# Mutating an antibody against a Rheinheimera response regulator

The target was a response regulator from Rheinheimera, or possibly one domain of it: MTVRVLILDDSKICRIFLANYLQDLLPKAQIIQAESGDDAVAQAAKNDIQLAILDYNVPDLTGLLVANKIRQSQPGCELALLTANLMRSVEEQAEESGVRYYRKPITADVTRQILQDSHFI

The starting binder was an antibody Fv with heavy and light variable domains: VH: QVQLVESGGGVVQPGRSLRLSCAASGFTLSDFRMHWVRQAPGKGLEWVAIIRKDSSRIYYADSVKGRFTISRDNSKNTLHLQMNSLRAEDTAIYYCARAQRPTPRRPPPGNMAVWGQGTTVTVSS VL: QSVLTQPPSVSEAPRQRVTISCSGSSSNIGNFPVNWYQQFPGKAPKLLIYYDRLRESGVSDRFSGSKSGTSASLAISGLQSEDEAYYYCAAYDDSTKTHVFGGGTKLTVL

Modelled complex:
Amino acid sequence: MTVRVLILDDSKICRIFLANYLQDLLPKAQIIQAESGDDAVAQAAKNDIQLAILDYNVPDLTGLLVANKIRQSQPGCELALLTANLMRSVEEQAEESGVRYYRKPITADVTRQILQDSHFI
Amino acid sequence: QVQLVESGGGVVQPGRSLRLSCAASGFTLSDFRMHWVRQAPGKGLEWVAIIRKDSSRIYYADSVKGRFTISRDNSKNTLHLQMNSLRAEDTAIYYCARAQRPTPRRPPPGNMAVWGQGTTVTVSS
Amino acid sequence: QSVLTQPPSVSEAPRQRVTISCSGSSSNIGNFPVNWYQQFPGKAPKLLIYYDRLRESGVSDRFSGSKSGTSASLAISGLQSEDEAYYYCAAYDDSTKTHVFGGGTKLTVL
């Protein structure tokens, strides 16, 4: 079964690093990239997504609002917030949303942790 | 089997204090978010307080803030609610509740999946 | 006044379908999961639905949840007399950092 991973980050460099780490750890995964919250929601509406890795700060929506919208269309999708935003309020919002919270920088270690916690590896 | 049993309710006069206890069995209380919820006679459910897995993150309903204190004793696997400066409007059945256990592929939801049977607090002159 | 608004009562004949509404705001059900609880008189509440529409273990598939915007609904199909109870919606509210319940809906099976 092919695993489709949606990544949302408005930084192209961040998307490249994360996609590379995901391909190293899960070579058969299909990576779908989004640079805005609306694009991420649209991609999730037309693709079967098993994991969404979302940045909090994107131009049009918060990553947590995107997570809520994705869950409505795909309730089985694993959801992870990966962000440089260190505010306690963001961590608490993620917890109350049932979305796992991870901190940037994007590394092989944090990417591995996301995949392990989501039970893909 | 998972179980929550509340105790410590009673009849008290306004301005007095009571301490409620909730004994947990079948699970480790420190692994879960725990809540107190109350229900006045003939009324709906009212959330009172939450204590998270690390006891440093505690929140209260405005109606009880400054008067009630949620705490837990992990060595005795018990949850507590210290209720000071009680008022007539605090009259209710008090329930303790535990969040749902997460499945392997799903993070823990912020809900109230396991409930005790409640303990009754009556505040009257 | 409950933060989440529910009708005080609903009623319907056996074997029919009923819907219980729950209206909130972007600070609660608009952005955070909705849970639904069933409570029989003299008993503790029981979790029915979590994450807007997922059923708790042991809950009949006659119960279903949905959410659109800041409104959520609990639907019960094939009504049976044992479904007579109070039903509460609940959610986290980020504006207050608290959890909130609807006022509750009494379901009567005619």

The site centred on an acidic target helix carrying Glu92, Gln93, Glu95, Glu96 and Ser97. Heavy Arg33, Arg52 and Arg57 formed salt bridges there, and heavy Tyr59 hydrogen-bonded to Glu92. The light chain lay against the same helix and reached target Gly98, Arg71 and Pro75, while CDR-H3 extended toward the target's C-terminus.

Numbering is sequential along each chain, rather than by an antibody convention. All structures and outcomes here were computed, and none was measured in an assay. Each round mutated the best design so far, called the template, and was compared with it.

## Round 1: heavy Pro108→Ser / light Phe32→Trp

This pair left predicted affinity about the same, so the template stayed. Light Phe32 had rested on target Gln93 and Glu96, and the larger indole also reached Leu64 and Ser97. However, light Asp94 lost contact with Gln93, and heavy Ser108, like the proline, only grazed target Glu95. The extra aromatic surface came with no net gain.

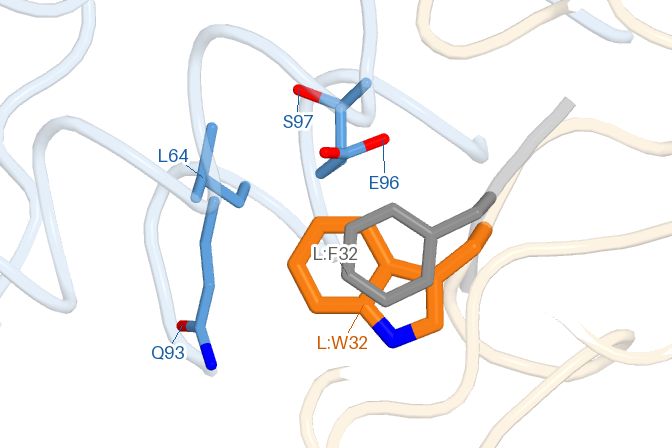
Light Phe32→Trp beside target Leu64, Gln93, Glu96 and Ser97, with the old side chain gray, the new one orange and target residues blue. Throughout, dashed lines are the polar contacts of just the one model drawn; the description keeps to bonds found in a majority of the models.

## Round 2: light Pro33→Phe / light Asp94→Asn

The variant was expected to be a weaker binder and was dropped. Light Phe33 extended the proline's contact with target Ser97 to Arg71 and Gly98, but light Tyr51 lost those same two partners, suggesting that one ring displaced the other. Light Asn94 still touched target Gln93, without the aspartate's hydrogen bond, and light His99 lost its bond to Glu96.

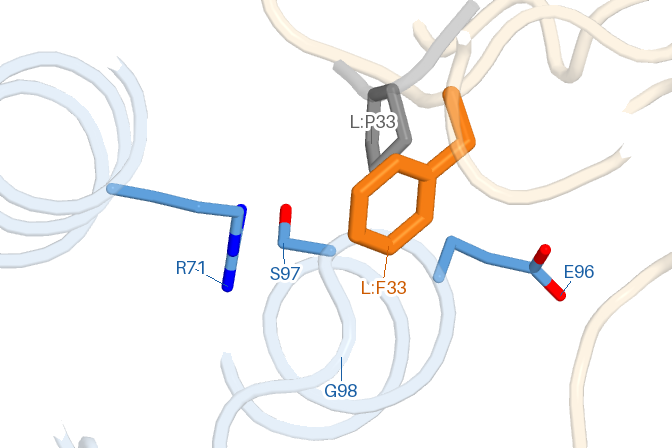
Light Pro33→Phe with target Arg71, Glu96, Ser97 and Gly98.

## Round 3: heavy Arg52→Phe / light Phe32→Trp

By the model, this design was far less likely to bind, and it was discarded. No reliable complex was predicted. Heavy Arg52 had paired with target Glu95 and Glu96, which an uncharged ring cannot do. Since light Trp32 had been tolerated in round 1, losing the arginine was the likelier cause, though it was not tested alone.

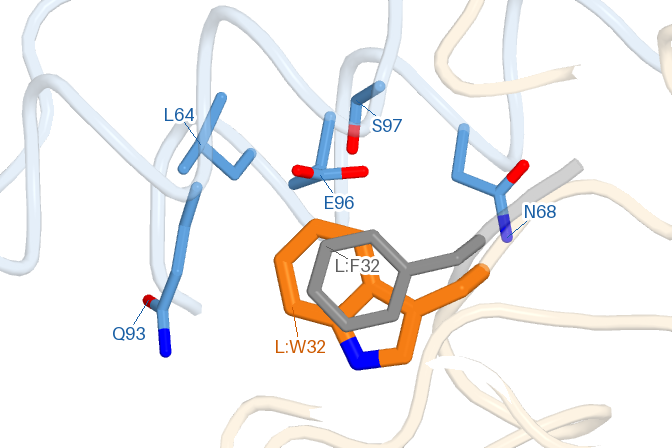
Light Phe32→Trp with target Leu64, Asn68, Gln93, Glu96 and Ser97.

## Round 4: heavy Ile58→Lys / heavy Pro102→Ala

Predicted affinity was higher, and both mutations entered the template. Neither position held a steady target contact before or after. Instead, heavy Arg52 settled against target Glu92 and Glu96, and heavy Arg57 gained a salt bridge to Glu92. The effect was probably indirect, through loop shape or added positive charge near the acidic helix, and could not be assigned to either mutation.

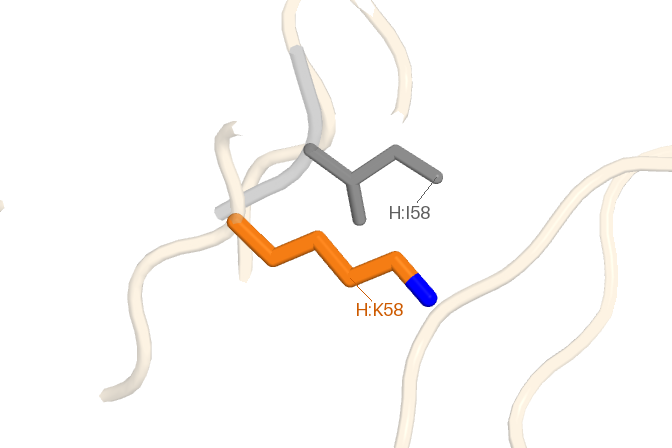
Heavy Ile58→Lys, with no target residue near enough to be drawn.

## Round 5: heavy Arg57→Tyr / light Gly30→Phe

These mutations gave a much lower predicted affinity and were not kept. Heavy Arg57 had bridged to target Glu92 while lying close to the like-charged Arg88. Tyrosine removed that potential repulsion, but kept only the Arg88 contact, and heavy Arg33, Arg52 and Tyr59 each lost an interaction with the helix. Light Phe30 gained packing on target Leu65 and a backbone hydrogen bond to Asn68, which apparently could not compensate.

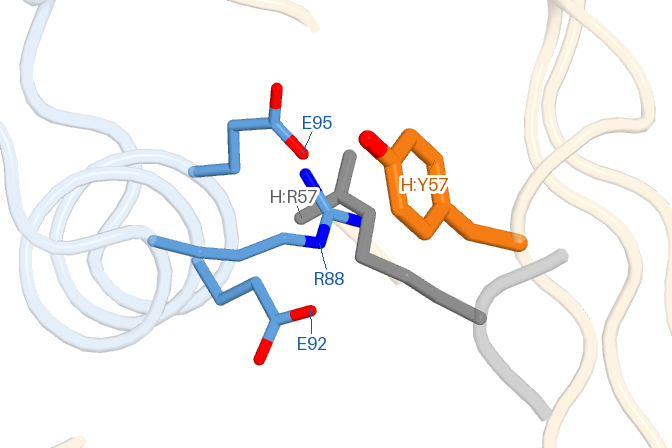
Heavy Arg57→Tyr among target Arg88, Glu92 and Glu95.

## Round 6: heavy Tyr59→Met / heavy Pro108→Ala

The model made this variant less likely to bind, leaving the template in place. Heavy Tyr59 had offered target Glu92 both a ring and a hydrogen bond, whereas methionine, with no hydroxyl, made no steady contact. Heavy Ala108 moved against target Glu95, while heavy Arg33 lost its packing and backbone hydrogen bond there. Either mutation could have unsettled the helix contacts.

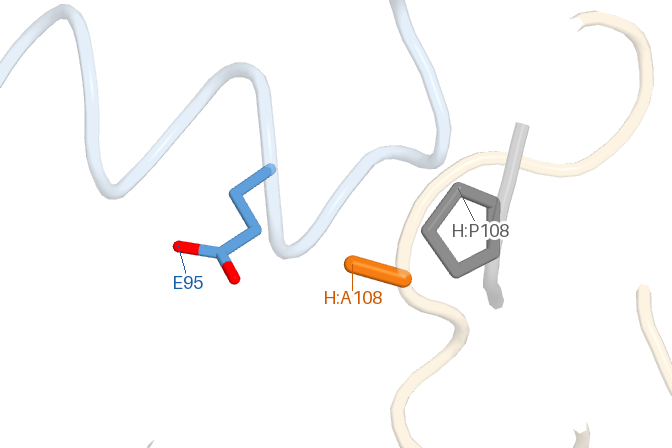
Heavy Pro108→Ala next to target Glu95.

## Round 7: heavy Pro108→Gly

This single mutation was expected to give a stronger binder and was carried forward. The contacts did not explain why: glycine brushed target Glu95 and Gly98 as proline had, and heavy Pro104 lost a backbone hydrogen bond to target His119. Glycine permits backbone angles closed to proline and unfavorable for serine or alanine, so CDR-H3 may have found a better conformation.

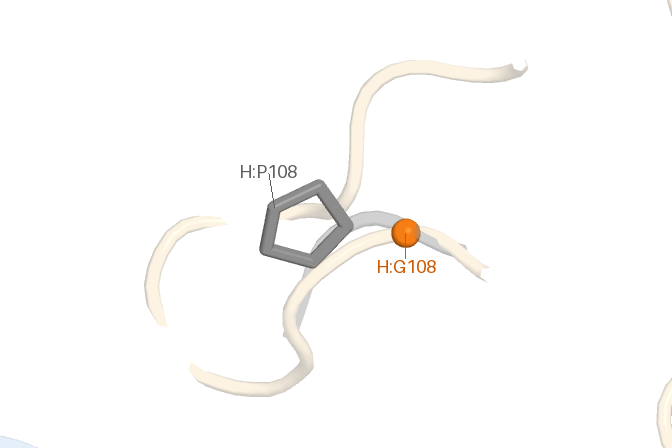
Heavy Pro108→Gly, with no target residue within drawing range.

## Round 8: heavy Ile50→Lys / light Tyr92→Lys

With two new lysines, the design was far less likely to bind, by the model, and was set aside. No confident arrangement of the complex emerged. Light Tyr92 had lain against target Glu96, with heavy Ile50 just grazing it. Although lysine complements glutamate, two more positive charges near heavy Arg33 and Arg52 may have been hard to bury, especially without the tyrosine ring.

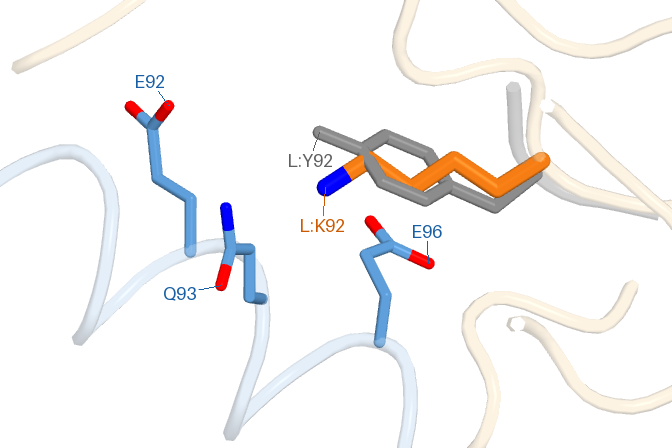
Light Tyr92→Lys, with the variant overlaid on the earlier design's pose, beside target Glu92, Gln93 and Glu96.

## Round 9: heavy Arg106→Met / light Lys97→Met

Predicted affinity fell, so neither methionine was retained. Heavy Arg106 had no steady partner in this template, and its replacement only skimmed target Arg100. Light Met97 packed against target Ser89 and Glu92, which lysine had only brushed. Heavy Arg33 traded its backbone hydrogen bond to target Glu95 for a salt bridge, while heavy Arg57 lost its bridge there. Removing two positive charges may have mattered more than the new packing.

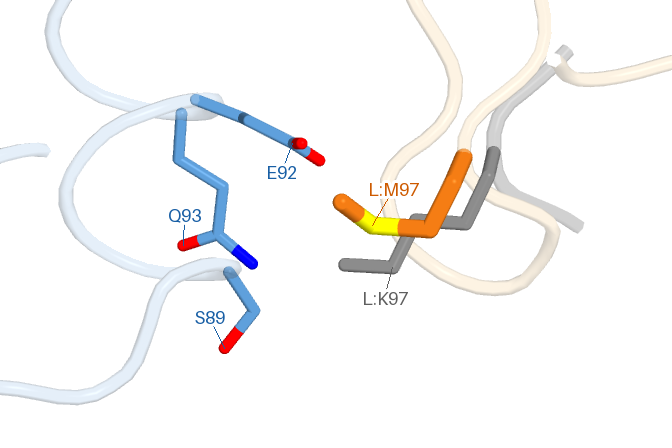
Light Lys97→Met with target Ser89, Glu92 and Gln93.

## Round 10: heavy Tyr59→Val / heavy Arg105→Gly

A much weaker binder was predicted, and the template was unchanged. Like methionine earlier, heavy Val59 made no steady contact with target Glu92, and heavy Arg52 again lost packing on the helix. Heavy Arg105 had lightly touched target Arg100 and Asp117, while glycine lay near Glu78, suggesting a shifted loop. The repeated pattern pointed to Tyr59 supporting the helix contacts, without isolating it.

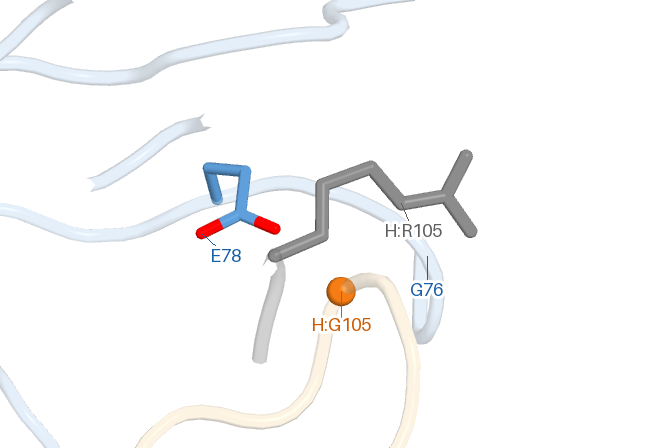
Heavy Arg105→Gly, with the old binder overlaid on the new pose, near target Gly76 and Glu78.

## Round 11: light Asn31→Tyr / light Tyr51→Trp

The two larger side chains lowered predicted affinity and were left behind. Light Tyr31 preserved the backbone hydrogen bond to target Asn68 and added packing on Leu65. Light Trp51 covered target Arg71 and Gly98, as tyrosine had. With no contact lost, the interface offered no clear explanation.

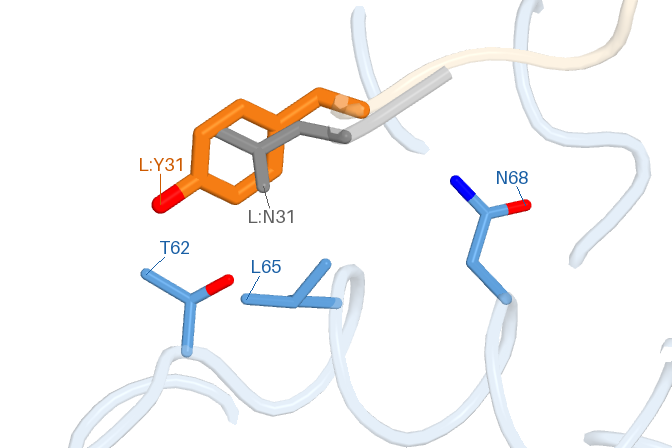
Light Asn31→Tyr beside target Thr62, Leu65 and Asn68.

## Round 12: heavy Arg33→Tyr / heavy Arg106→Phe

This variant was expected to bind far more weakly and was rejected. Heavy Arg33 had packed on target Glu95, hydrogen-bonded to its backbone and formed a salt bridge with Glu96. Tyrosine replaced all this with a hydrogen bond to Glu95, and heavy Arg57 lost packing on Glu92. Heavy position 106 had no steady contact either way, making Arg33 the more plausible source of the loss.

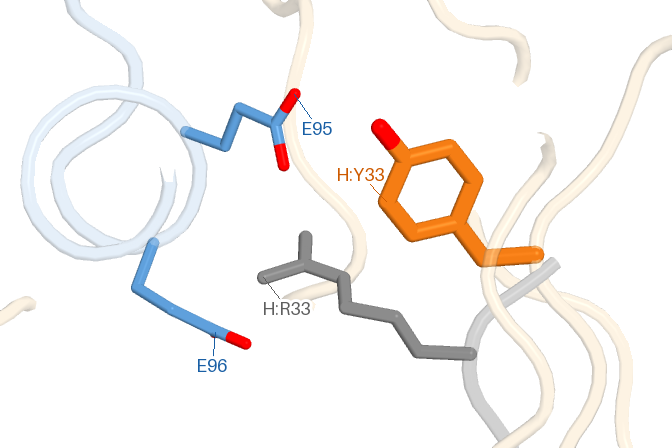
Heavy Arg33→Tyr facing target Glu95 and Glu96.

## Round 13: heavy Arg105→Leu / heavy Pro107→Gly

Binding became less likely, by the model, and the template stood. Heavy Pro107 had rested on target Gly98 and Arg100, but glycine, lacking a side chain, held no steady contact. Heavy Leu105 drifted from the arginine's place near target Arg100 and Asp117 to graze Pro75, Cys77 and Leu79. CDR-H3 seemed to have lost its footing, and light Asn31 also lost its bond to target Asn68.

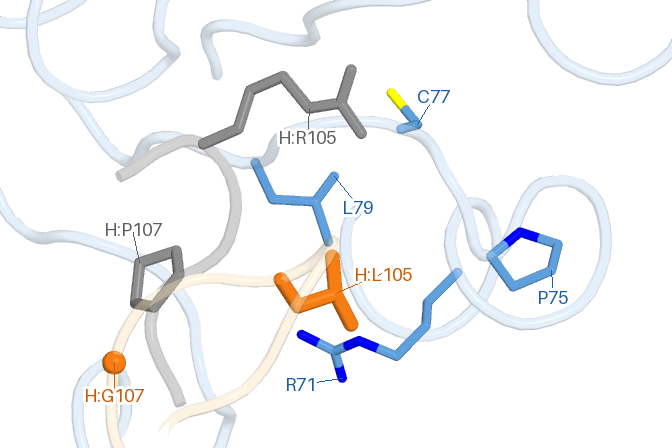
Heavy Arg105→Leu / Pro107→Gly, with the old binder overlaid on the new pose, near target Arg71, Pro75, Cys77 and Leu79.

## Round 14: light Asp94→Ser

Predicted affinity was essentially unchanged, and the template kept its aspartate. Light Ser94 stayed against target Gln93 but lost the hydrogen bond. As the only mutation, it suggested that this bond contributed little, and that losing it was unlikely to explain round 2.

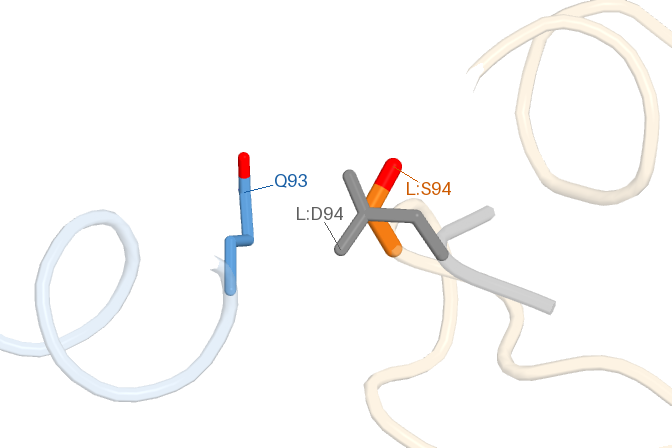
Light Asp94→Ser next to target Gln93.

## Round 15: light Tyr51→Asp / light Asp94→His

The result was expected to be a weaker binder and went no further. Light Tyr51 had covered target Arg71 and Gly98, whereas the short aspartate scarcely reached Arg71, despite its opposite charge. Light His94 touched target Gln93 without a hydrogen bond, much as serine had. That made the missing tyrosine ring the likelier cause, although contacts at target Glu95 and Asn68 also changed.

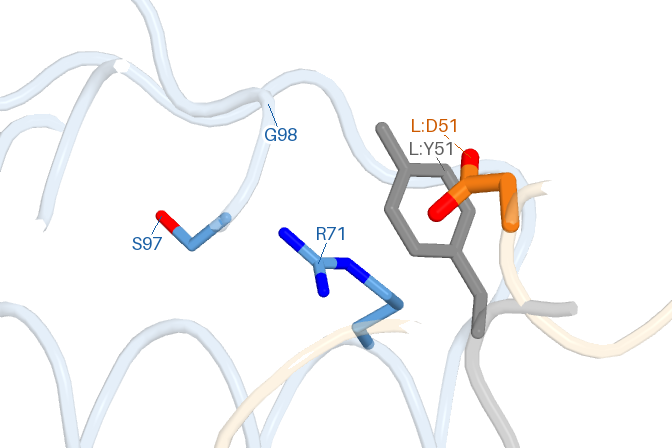
Light Tyr51→Asp with target Arg71, Ser97 and Gly98.

## Round 16: heavy Arg106→Gly / light Leu54→Glu

Predicted affinity was lower for this pair, which was dropped. Light Leu54 had made a nonpolar contact with target Pro75, while the charged glutamate only skirted Pro75 and Gly76. Heavy position 106 still had no steady partner, but neighboring Pro107 lost its packing on target Gly98. Arg106 may therefore have helped through loop shape or charge, though it was never mutated alone.

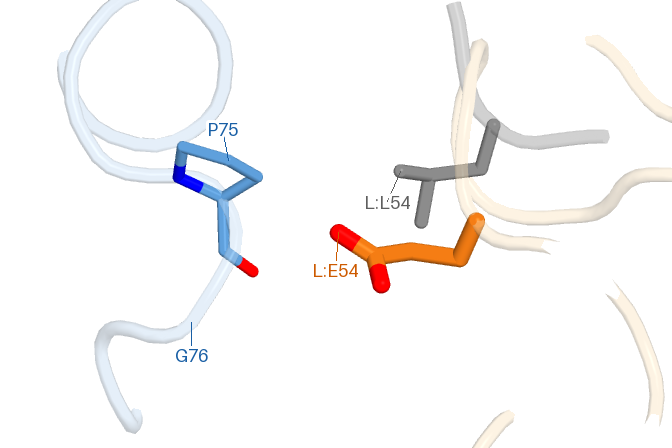
Light Leu54→Glu near target Pro75 and Gly76.

## Round 17: heavy Ser55→Glu / heavy Pro107→Val

By the model, this design was more likely to bind, and it became the template. Heavy Val107 kept the proline's packing on target Gly98 and Arg100 and added Val99, so its branched side chain appeared to suit this loop. Heavy position 55 had no steady target contact before or after. Valine offered the visible explanation, but the pair was not separated.

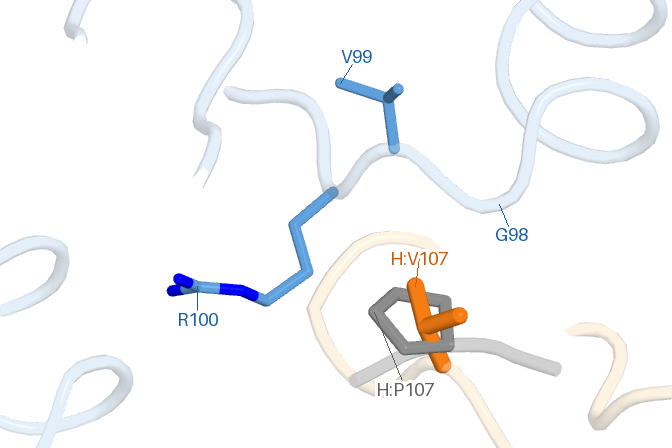
Heavy Pro107→Val against target Gly98, Val99 and Arg100.

## The final design

The best design came from round 17: VH: QVQLVESGGGVVQPGRSLRLSCAASGFTLSDFRMHWVRQAPGKGLEWVAIIRKDESRKYYADSVKGRFTISRDNSKNTLHLQMNSLRAEDTAIYYCARAQRATPRRVGPGNMAVWGQGTTVTVSS VL: QSVLTQPPSVSEAPRQRVTISCSGSSSNIGNFPVNWYQQFPGKAPKLLIYYDRLRESGVSDRFSGSKSGTSASLAISGLQSEDEAYYYCAAYDDSTKTHVFGGGTKLTVL

It carried heavy Ser55→Glu / Ile58→Lys / Pro102→Ala / Pro107→Val / Pro108→Gly, and its predicted affinity was far higher than at the start. In its confidently modelled interface, heavy Pro104 made a backbone hydrogen bond with target Tyr101, and heavy Arg105 formed a salt bridge with Asp117. Light Asp52 and Arg53 hydrogen-bonded to target Gln72.

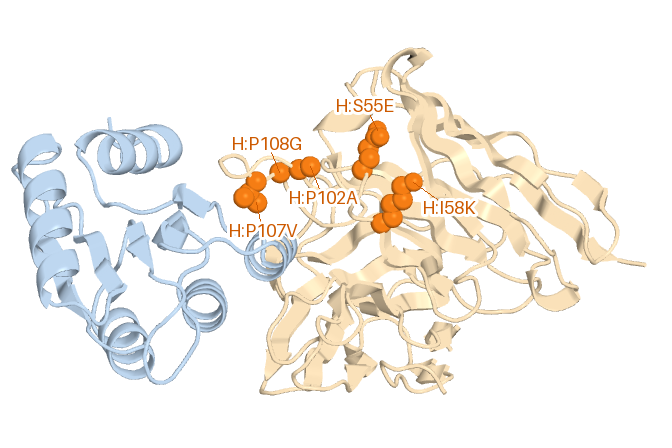
The final complex, with the target pale blue, the binder pale orange and side chains that differ from the start as orange spheres.

## What this target wants from a binder

Above all, the predictions favored arginines at heavy 33, 52 and 57, facing target Glu92, Glu95 and Glu96, with heavy Tyr59 bonding to Glu92. Every variant with an aromatic in place of one of those arginines fared far worse, although each carried a second mutation.

In CDR-H3, they favored glycine at 108 and a compact nonpolar side chain at 107 against target Gly98 to Arg100, with arginines retained at 105 and 106. On the light chain, they favored Tyr51 over target Arg71 and Gly98, Tyr92 against Glu96, and a nonpolar residue at 54 near Pro75. Light 94 accepted serine as readily as aspartate.

The predictions argued against crowding lysines around target Glu96, putting acids at light 51 or 54, or enlarging CDR-L1 side chains merely to add contacts. Gains came with changes in CDR-H2 and CDR-H3, mostly at positions with little direct contact, that left the charged core intact.